Biochemist: The target is a DprA winged helix domain-containing protein from Streptomyces, possibly just one domain of it, and the binder is a nanobody.

The target sequence is MGGRAVMLIPHRTSGVEESTLPPDHQRILAAVRQAAGPVMARQVGDALGIDVSVRAKLEPLRGRVVRLVDRGWLRKLPDGRFTTCL

The starting nanobody is QVQLVESGGGSVQAGGSLRLSCAASGNTDSLKAMGWFRQGPGKEREGVASISRKDGFAYYTDSVKGRFTISQDNAKNTIYLQMNSLKPEDTAMYFCAGVTKPGFFGLRIPKDAYWGRGTQVTVSS

Where does it sit?

Structural biologist: Across two helical stretches and the loop between them. Every structure and binding outcome here is computed, not measured. Numbering is sequential along each chain, with no antibody scheme.

The binder's CDR2 and adjoining framework run along the target from Arg33 to Ala36, making backbone hydrogen bonds, and binder Asp62 forms a salt bridge with that arginine. CDR3 reaches the target's Gln34 and Leu48. Each variant is compared with the template, the best design so far.

Biochemist: In CDR3, Phe104 only grazes the target's Asp46. Is arginine in place of Phe104 a favourable substitution?

Structural biologist: No, it is predicted to be unfavourable, so the template stays. The arginine lies against target Gln43 and Asp46 and forms a salt bridge with the latter. An exposed charge pair may not repay the cost of desolvating and ordering a long side chain.

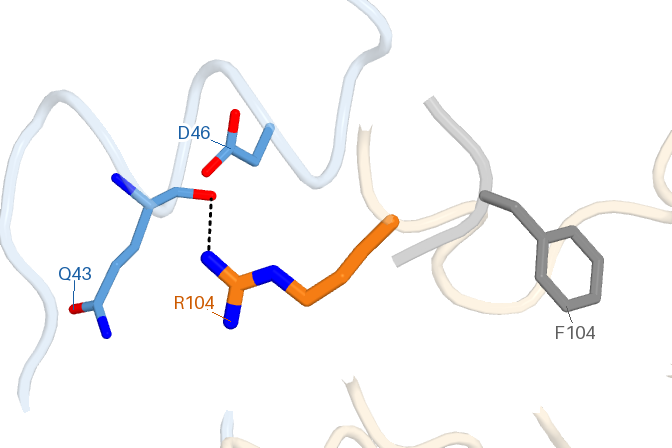
Arginine in place of Phe104 beside target Gln43 and Asp46, with the old side chain gray, the new one orange and target residues blue. In every panel, a dashed line is a polar contact in that particular model; the text counts only contacts that most of the models share.

Biochemist: Gly106, also in CDR3, brushes target Ala47. What do you anticipate from leucine in its place?

Structural biologist: Essentially no change in predicted binding, and glycine stays. The leucine only skims target Gln34, probably burying too little surface to matter.

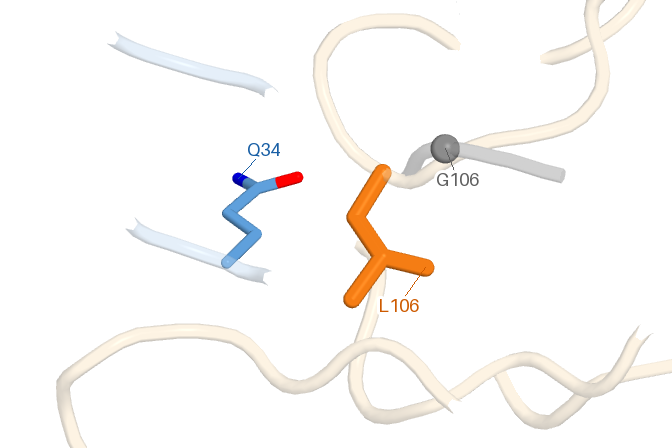
Leucine in place of Gly106 near target Gln34, with the old binder laid onto the new pose.

Biochemist: Does lysine in place of that same Gly106 outperform the template?

Structural biologist: No, it is predicted to underperform badly, and no reliable binding arrangement emerges. Since leucine is tolerated, the charge is a likelier culprit than the loss of glycine.

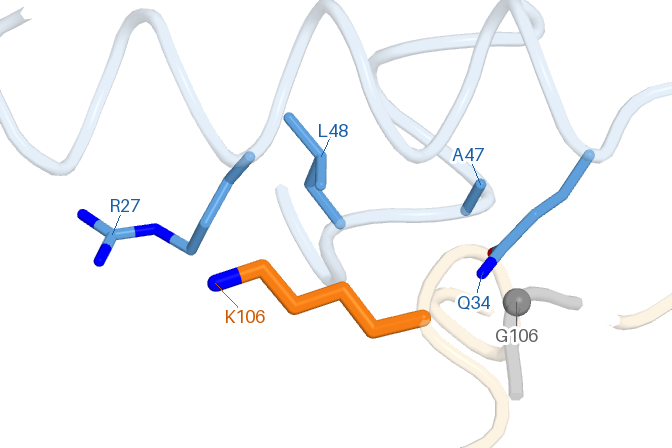
Lysine in place of Gly106, laid onto the template's pose near target Arg27, Gln34, Ala47 and Leu48.

Biochemist: Ala58 in CDR2 shares a backbone hydrogen bond with target Ala36. Is tyrosine in place of Ala58 a gain or a loss?

Structural biologist: A large predicted loss, with the nanobody's placement left uncertain. A rigid ring may be hard to accommodate where two backbones come so close.

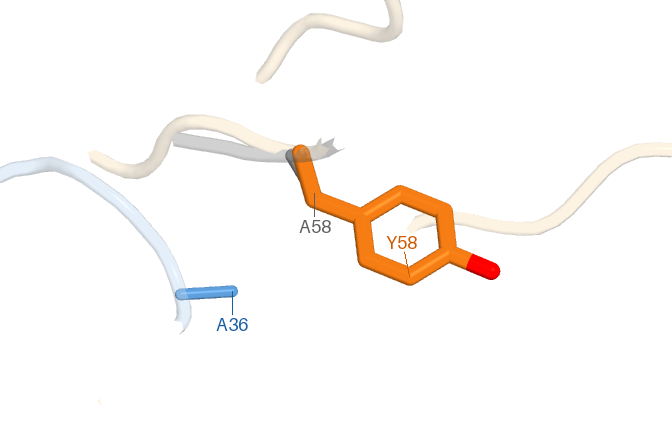
Tyrosine in place of Ala58 beside target Ala36.

Biochemist: Take methionine in place of Ala58 together with serine in place of Phe104, the residue grazing target Asp46. Is that favourable?

Structural biologist: Yes, the prediction is favourable, and this becomes the template. Met58 keeps the backbone bond to target Ala36 and now also rests against it. Ser104 lightly touches target Asp46 and Ala47, while binder Arg108 gains a hydrogen bond to the Ala47 backbone. Flexible methionine may fit where tyrosine cannot, and serine may let CDR3 settle closer, but this variant cannot separate their contributions.

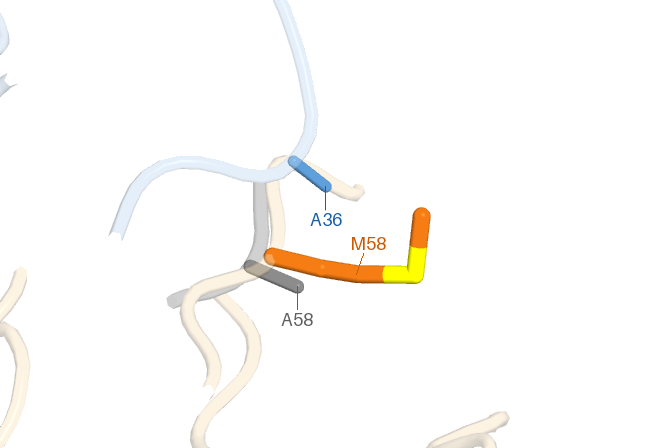
Methionine in place of Ala58 beside target Ala36.

Biochemist: Tyr59 in CDR2 nestles against target Gln34, Ala35 and Ala47 and hydrogen-bonds to the Gln43 backbone. What do you expect from glutamate in its place?

Structural biologist: A steep decline in predicted binding, with no dependable pose. Glutamate removes a ring that spans both helical stretches, and presumably puts a charge against alanines that cannot compensate for it.

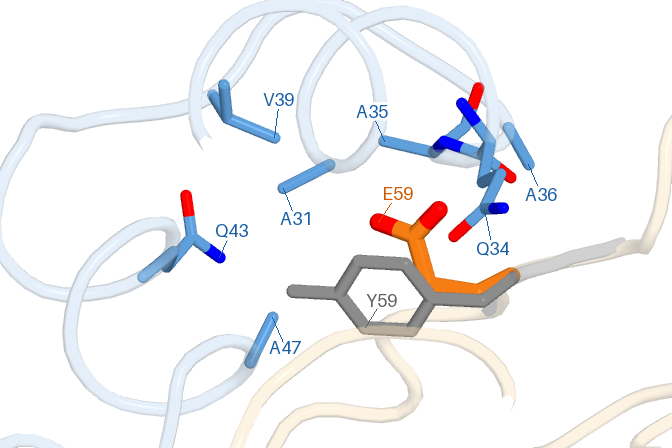
Glutamate in place of Tyr59, laid onto the template's pose near target Gln34, Ala35, Gln43 and Ala47.

Biochemist: Asp55 in CDR2 just reaches target Gln43, and Leu107 in CDR3 leans on target Gln34. Does proline in place of Asp55, with phenylalanine in place of Leu107, beat the template?

Structural biologist: No, it is predicted to fall far short, and the nanobody shifts. Pro55 has no consistent contact, while Phe107 still meets Gln34. Binder Phe57 leaves target Ala35, Gly37 and Val39 for Asp46, to which binder Tyr59 now hydrogen-bonds. Losing that grip on the target's loop may be the cost, and either substitution could be responsible.

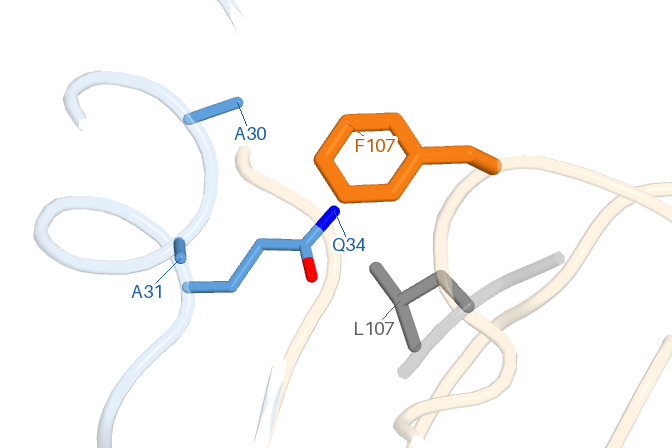
Phenylalanine in place of Leu107 near target Ala30, Ala31 and Gln34, with the old binder laid onto the new pose.

Biochemist: The binder's Ala33, in CDR1, has no consistent contact with the target. Is asparagine in its place a gain or a loss?

Structural biologist: A large predicted gain, and it joins the template. Asn33 makes no consistent contact either, and binder Tyr59 even loses its hydrogen bond to target Gln43. The contacts do not explain this result, though an effect on the nanobody's own loops is conceivable.

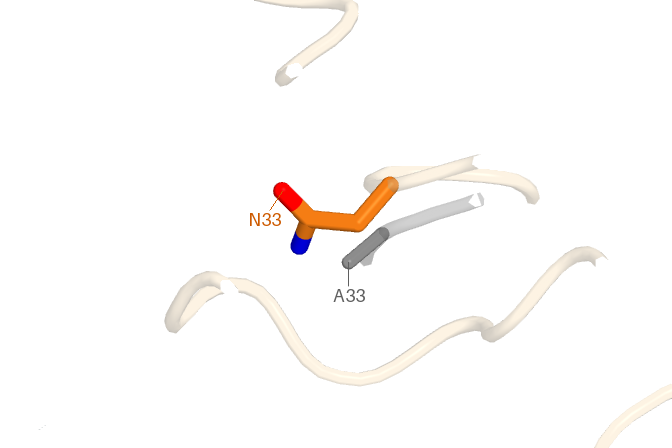
Asparagine in place of the binder's Ala33, with no target residue near enough to draw.

Biochemist: Binder Ser104 lightly touches target Asp46 and Ala47. Is it favourable to put phenylalanine back in its place?

Structural biologist: No, it is strongly unfavourable in the predictions. The ring touches the same residues just as lightly. Binder Phe57 trades target Gly37 for Gln43, and binder Tyr59 picks up target Ala31. This isolates serine's value in the present template and, with the arginine result, suggests that the position suits a small side chain.

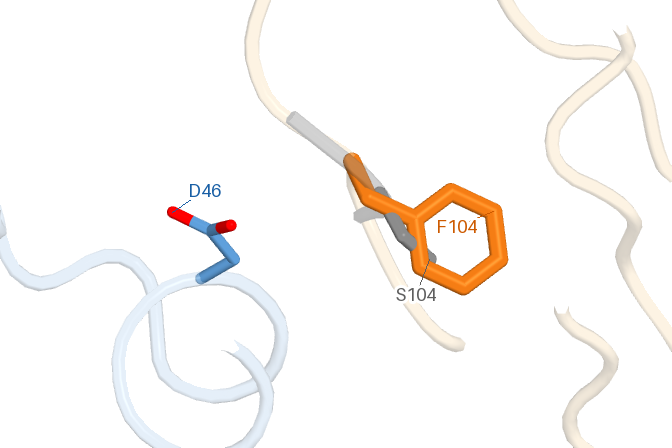
Phenylalanine in place of Ser104 beside target Asp46.

Biochemist: What do you anticipate from phenylalanine alone in place of Leu107, which rests on target Gln34?

Structural biologist: A sharp decline in modelled binding, with no trustworthy placement. Phenylalanine is therefore harmful here without the proline, perhaps because its ring is too broad for the space leucine occupies.

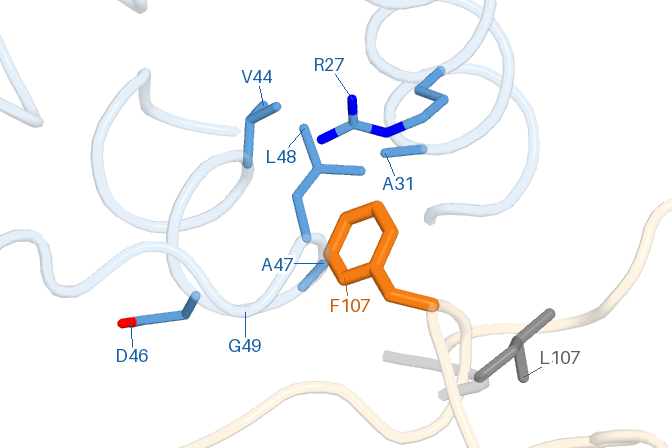
Phenylalanine in place of Leu107, laid onto the template's pose near target Arg27, Ala31, Ala47 and Leu48.

Biochemist: Phe105 in CDR3 skims target Asp46 and Ala47. Does leucine in place of Phe105, with isoleucine in place of Leu107 against target Gln34, outperform the template?

Structural biologist: No, it is predicted to underperform by a wide margin. Both new residues keep the old contacts, and binder Phe57 and Tyr59 gain contacts with target Gln43. However, binder Arg108 loses its hydrogen bonds to the target backbone at Asp46 and Ala47. Even conservative substitutions may reshape CDR3 enough to displace it, though neither can be singled out.

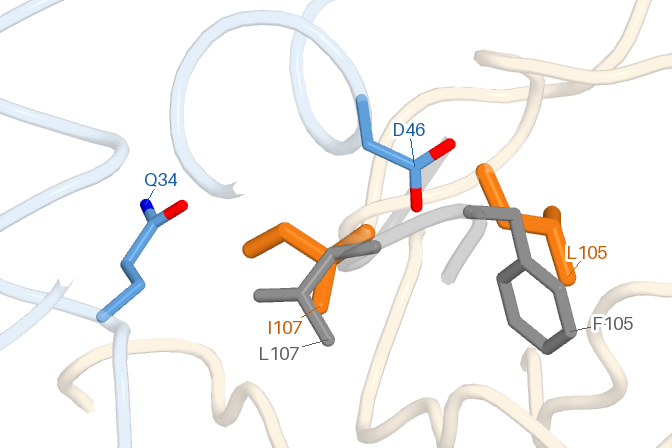
Leucine in place of Phe105 and isoleucine in place of Leu107, with target Gln34 and Asp46.

Biochemist: Besides making those bonds, Arg108 lies along target Ala47, Leu48 and Gly49, while Gly103 in CDR3 grazes target Asp46. Is arginine in place of Gly103, with tyrosine in place of Arg108, a gain or a loss?

Structural biologist: A heavy predicted loss, without a convincing pose. Tyrosine cannot reproduce arginine's array of hydrogen-bond donors, and replacing glycine may strain the loop. Either or both could matter.

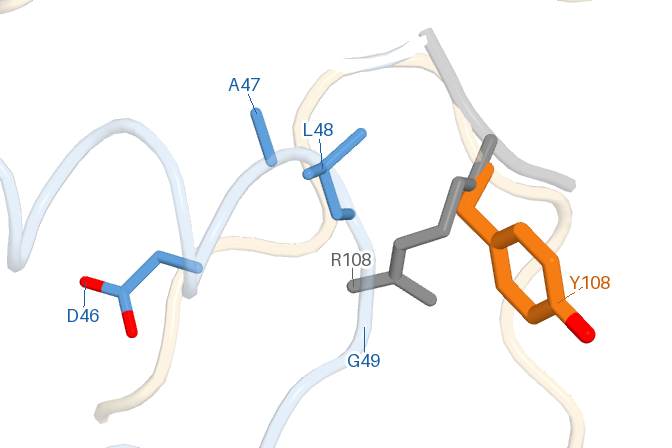
Tyrosine in place of Arg108 beside target Asp46, Ala47, Leu48 and Gly49.

Biochemist: Phe57 in CDR2 covers target Ala35, Gly37 and Val39. Is leucine in place of Phe57 favourable?

Structural biologist: Yes, it is predicted to be favourable, and this is the new template. Leu57 sits against target Val39 and Gln43. A smaller, branched hydrophobic side chain may fit between them more comfortably than a flat ring.

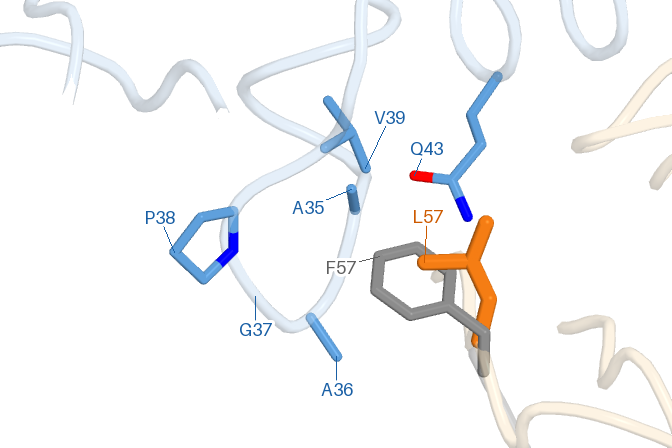
Leucine in place of Phe57, with the target's Ala35 through Val39 and Gln43.

Biochemist: In this template, binder Ser104 shares a backbone hydrogen bond with target Ala47, which binder Gly106 brushes. What do you expect from phenylalanine in place of Ser104 and proline in place of Gly106?

Structural biologist: A large computed decline. Pro106 presses on Ala47, but Phe104 loses the backbone bond and only skims target Ala47 through Gly49. Binder Arg108 loses its backbone bonds and its contact with target Leu48, and binder Asp55 comes near the like-charged target Asp46. Phenylalanine is already unfavourable alone in an earlier template, so proline's share is unclear.

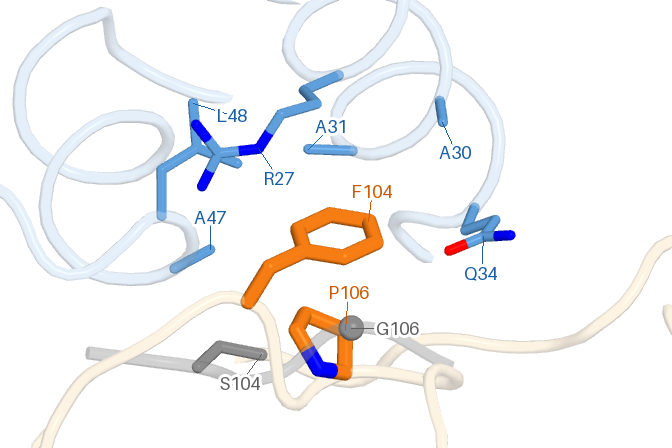
Phenylalanine in place of Ser104 and proline in place of Gly106 near target Gln34, Ala47 and Leu48, with the old binder laid onto the new pose.

Biochemist: Binder Phe105 has only glancing contact with target Asp46 and Ala47, as Gly106 does with the latter. Does tryptophan in place of Phe105, with isoleucine in place of Gly106, beat the template?

Structural biologist: No, its predicted binding is far poorer. Trp105 settles against target Ala31 and Ala47, while Ile106 finds no lasting contact. Binder Ser104 and Arg108 both lose their hydrogen bonds to the target backbone. The pair's added bulk seems to buy packing at the expense of the loop's alignment.

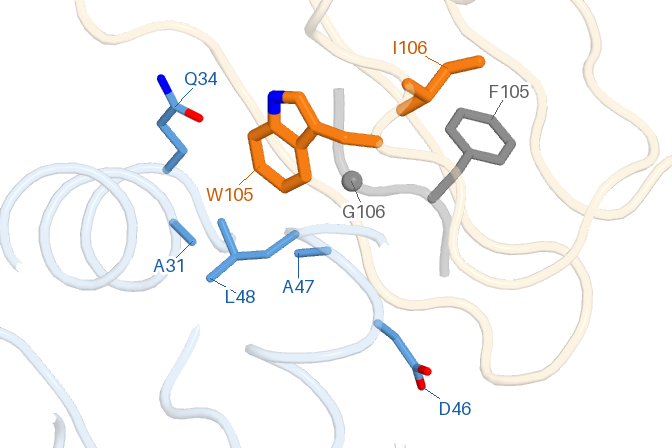
Tryptophan in place of Phe105 and isoleucine in place of Gly106, with target Ala31, Gln34 and Asp46 through Leu48.

Biochemist: Binder Tyr59 still lies against target Gln34, Ala35 and Ala47. Is glycine in its place a gain or a loss?

Structural biologist: A large predicted loss. Gly59 scarcely reaches target Gln34, Ala35 and Ala36, and binder Ser104 and Arg108 again lose their backbone bonds. Together with the glutamate result, this suggests that the ring both fills the centre of the interface and supports CDR3.

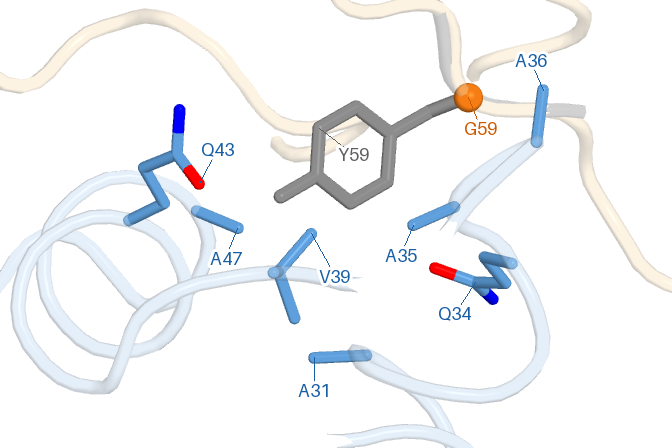
Glycine in place of Tyr59, with target residues including Gln34, Ala35, Ala36 and Ala47.

Biochemist: Is glycine in place of Leu107, the side chain leaning on target Gln34, favourable?

Structural biologist: No, it is predicted to be very unfavourable, and no clear pose remains. Glycine removes the packing and probably loosens the loop. Since phenylalanine also fares badly, this position seems to need a particular size and shape.

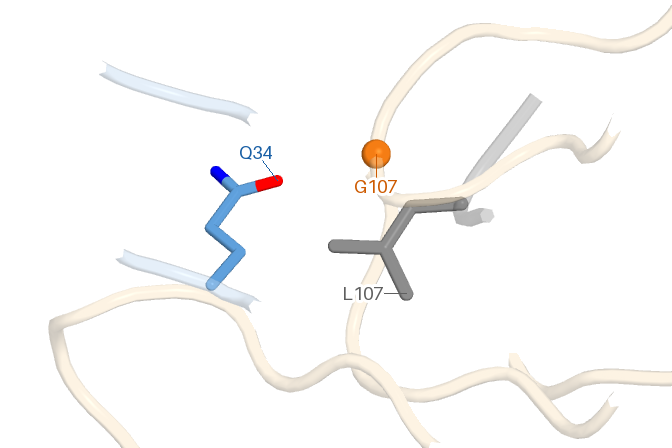
Glycine in place of Leu107 beside target Gln34.

Biochemist: Which design comes out best overall?

Structural biologist: The one with asparagine in place of Ala33, leucine in place of Phe57, methionine in place of Ala58 and serine in place of Phe104. Its predicted binding is far better than the starting nanobody's, and its interface is modelled with confidence.

Its sequence is QVQLVESGGGSVQAGGSLRLSCAASGNTDSLKNMGWFRQGPGKEREGVASISRKDGLMYYTDSVKGRFTISQDNAKNTIYLQMNSLKPEDTAMYFCAGVTKPGSFGLRIPKDAYWGRGTQVTVSS

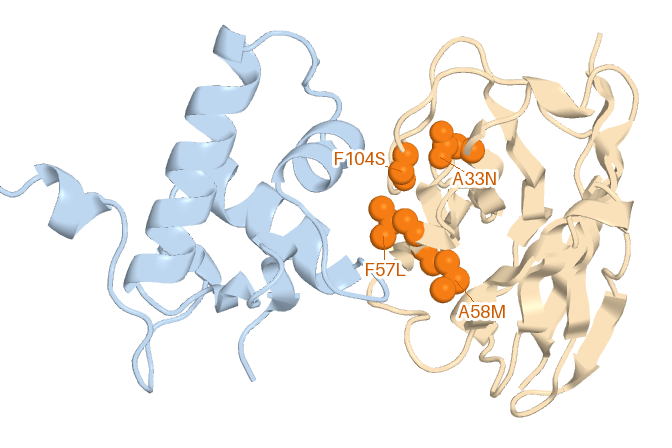
The whole final complex, with the target pale blue, the binder pale orange and side chains that differ from the start as orange spheres.

Biochemist: So what does this target want from a binder?

Structural biologist: The predictions favour hydrogen bonds to its backbone, supported by closely fitted packing. On one side, binder Met58, Tyr60 and Lys65 bond to the target backbone from Arg33 to Ala36, and binder Asp62 pairs with that arginine. On the other, binder Ser104 bonds to the backbone of target Ala47, and Arg108 to that of Asp46 and Ala47.

In the binder, they favour tyrosine at 59, medium-sized leucines at 57 and 107, and a small residue at 104. Flexible methionine is accommodated at 58, and arginine at 108 looks worth keeping, although it is never changed alone. Asparagine at 33 helps for reasons the contacts do not reveal.

They disfavour tyrosine at 58, glutamate or glycine at 59, large side chains at 104, lysine at 106, and phenylalanine or glycine at 107. They also argue against CDR3 changes that add side-chain contact while giving up hydrogen bonds to the target's backbone.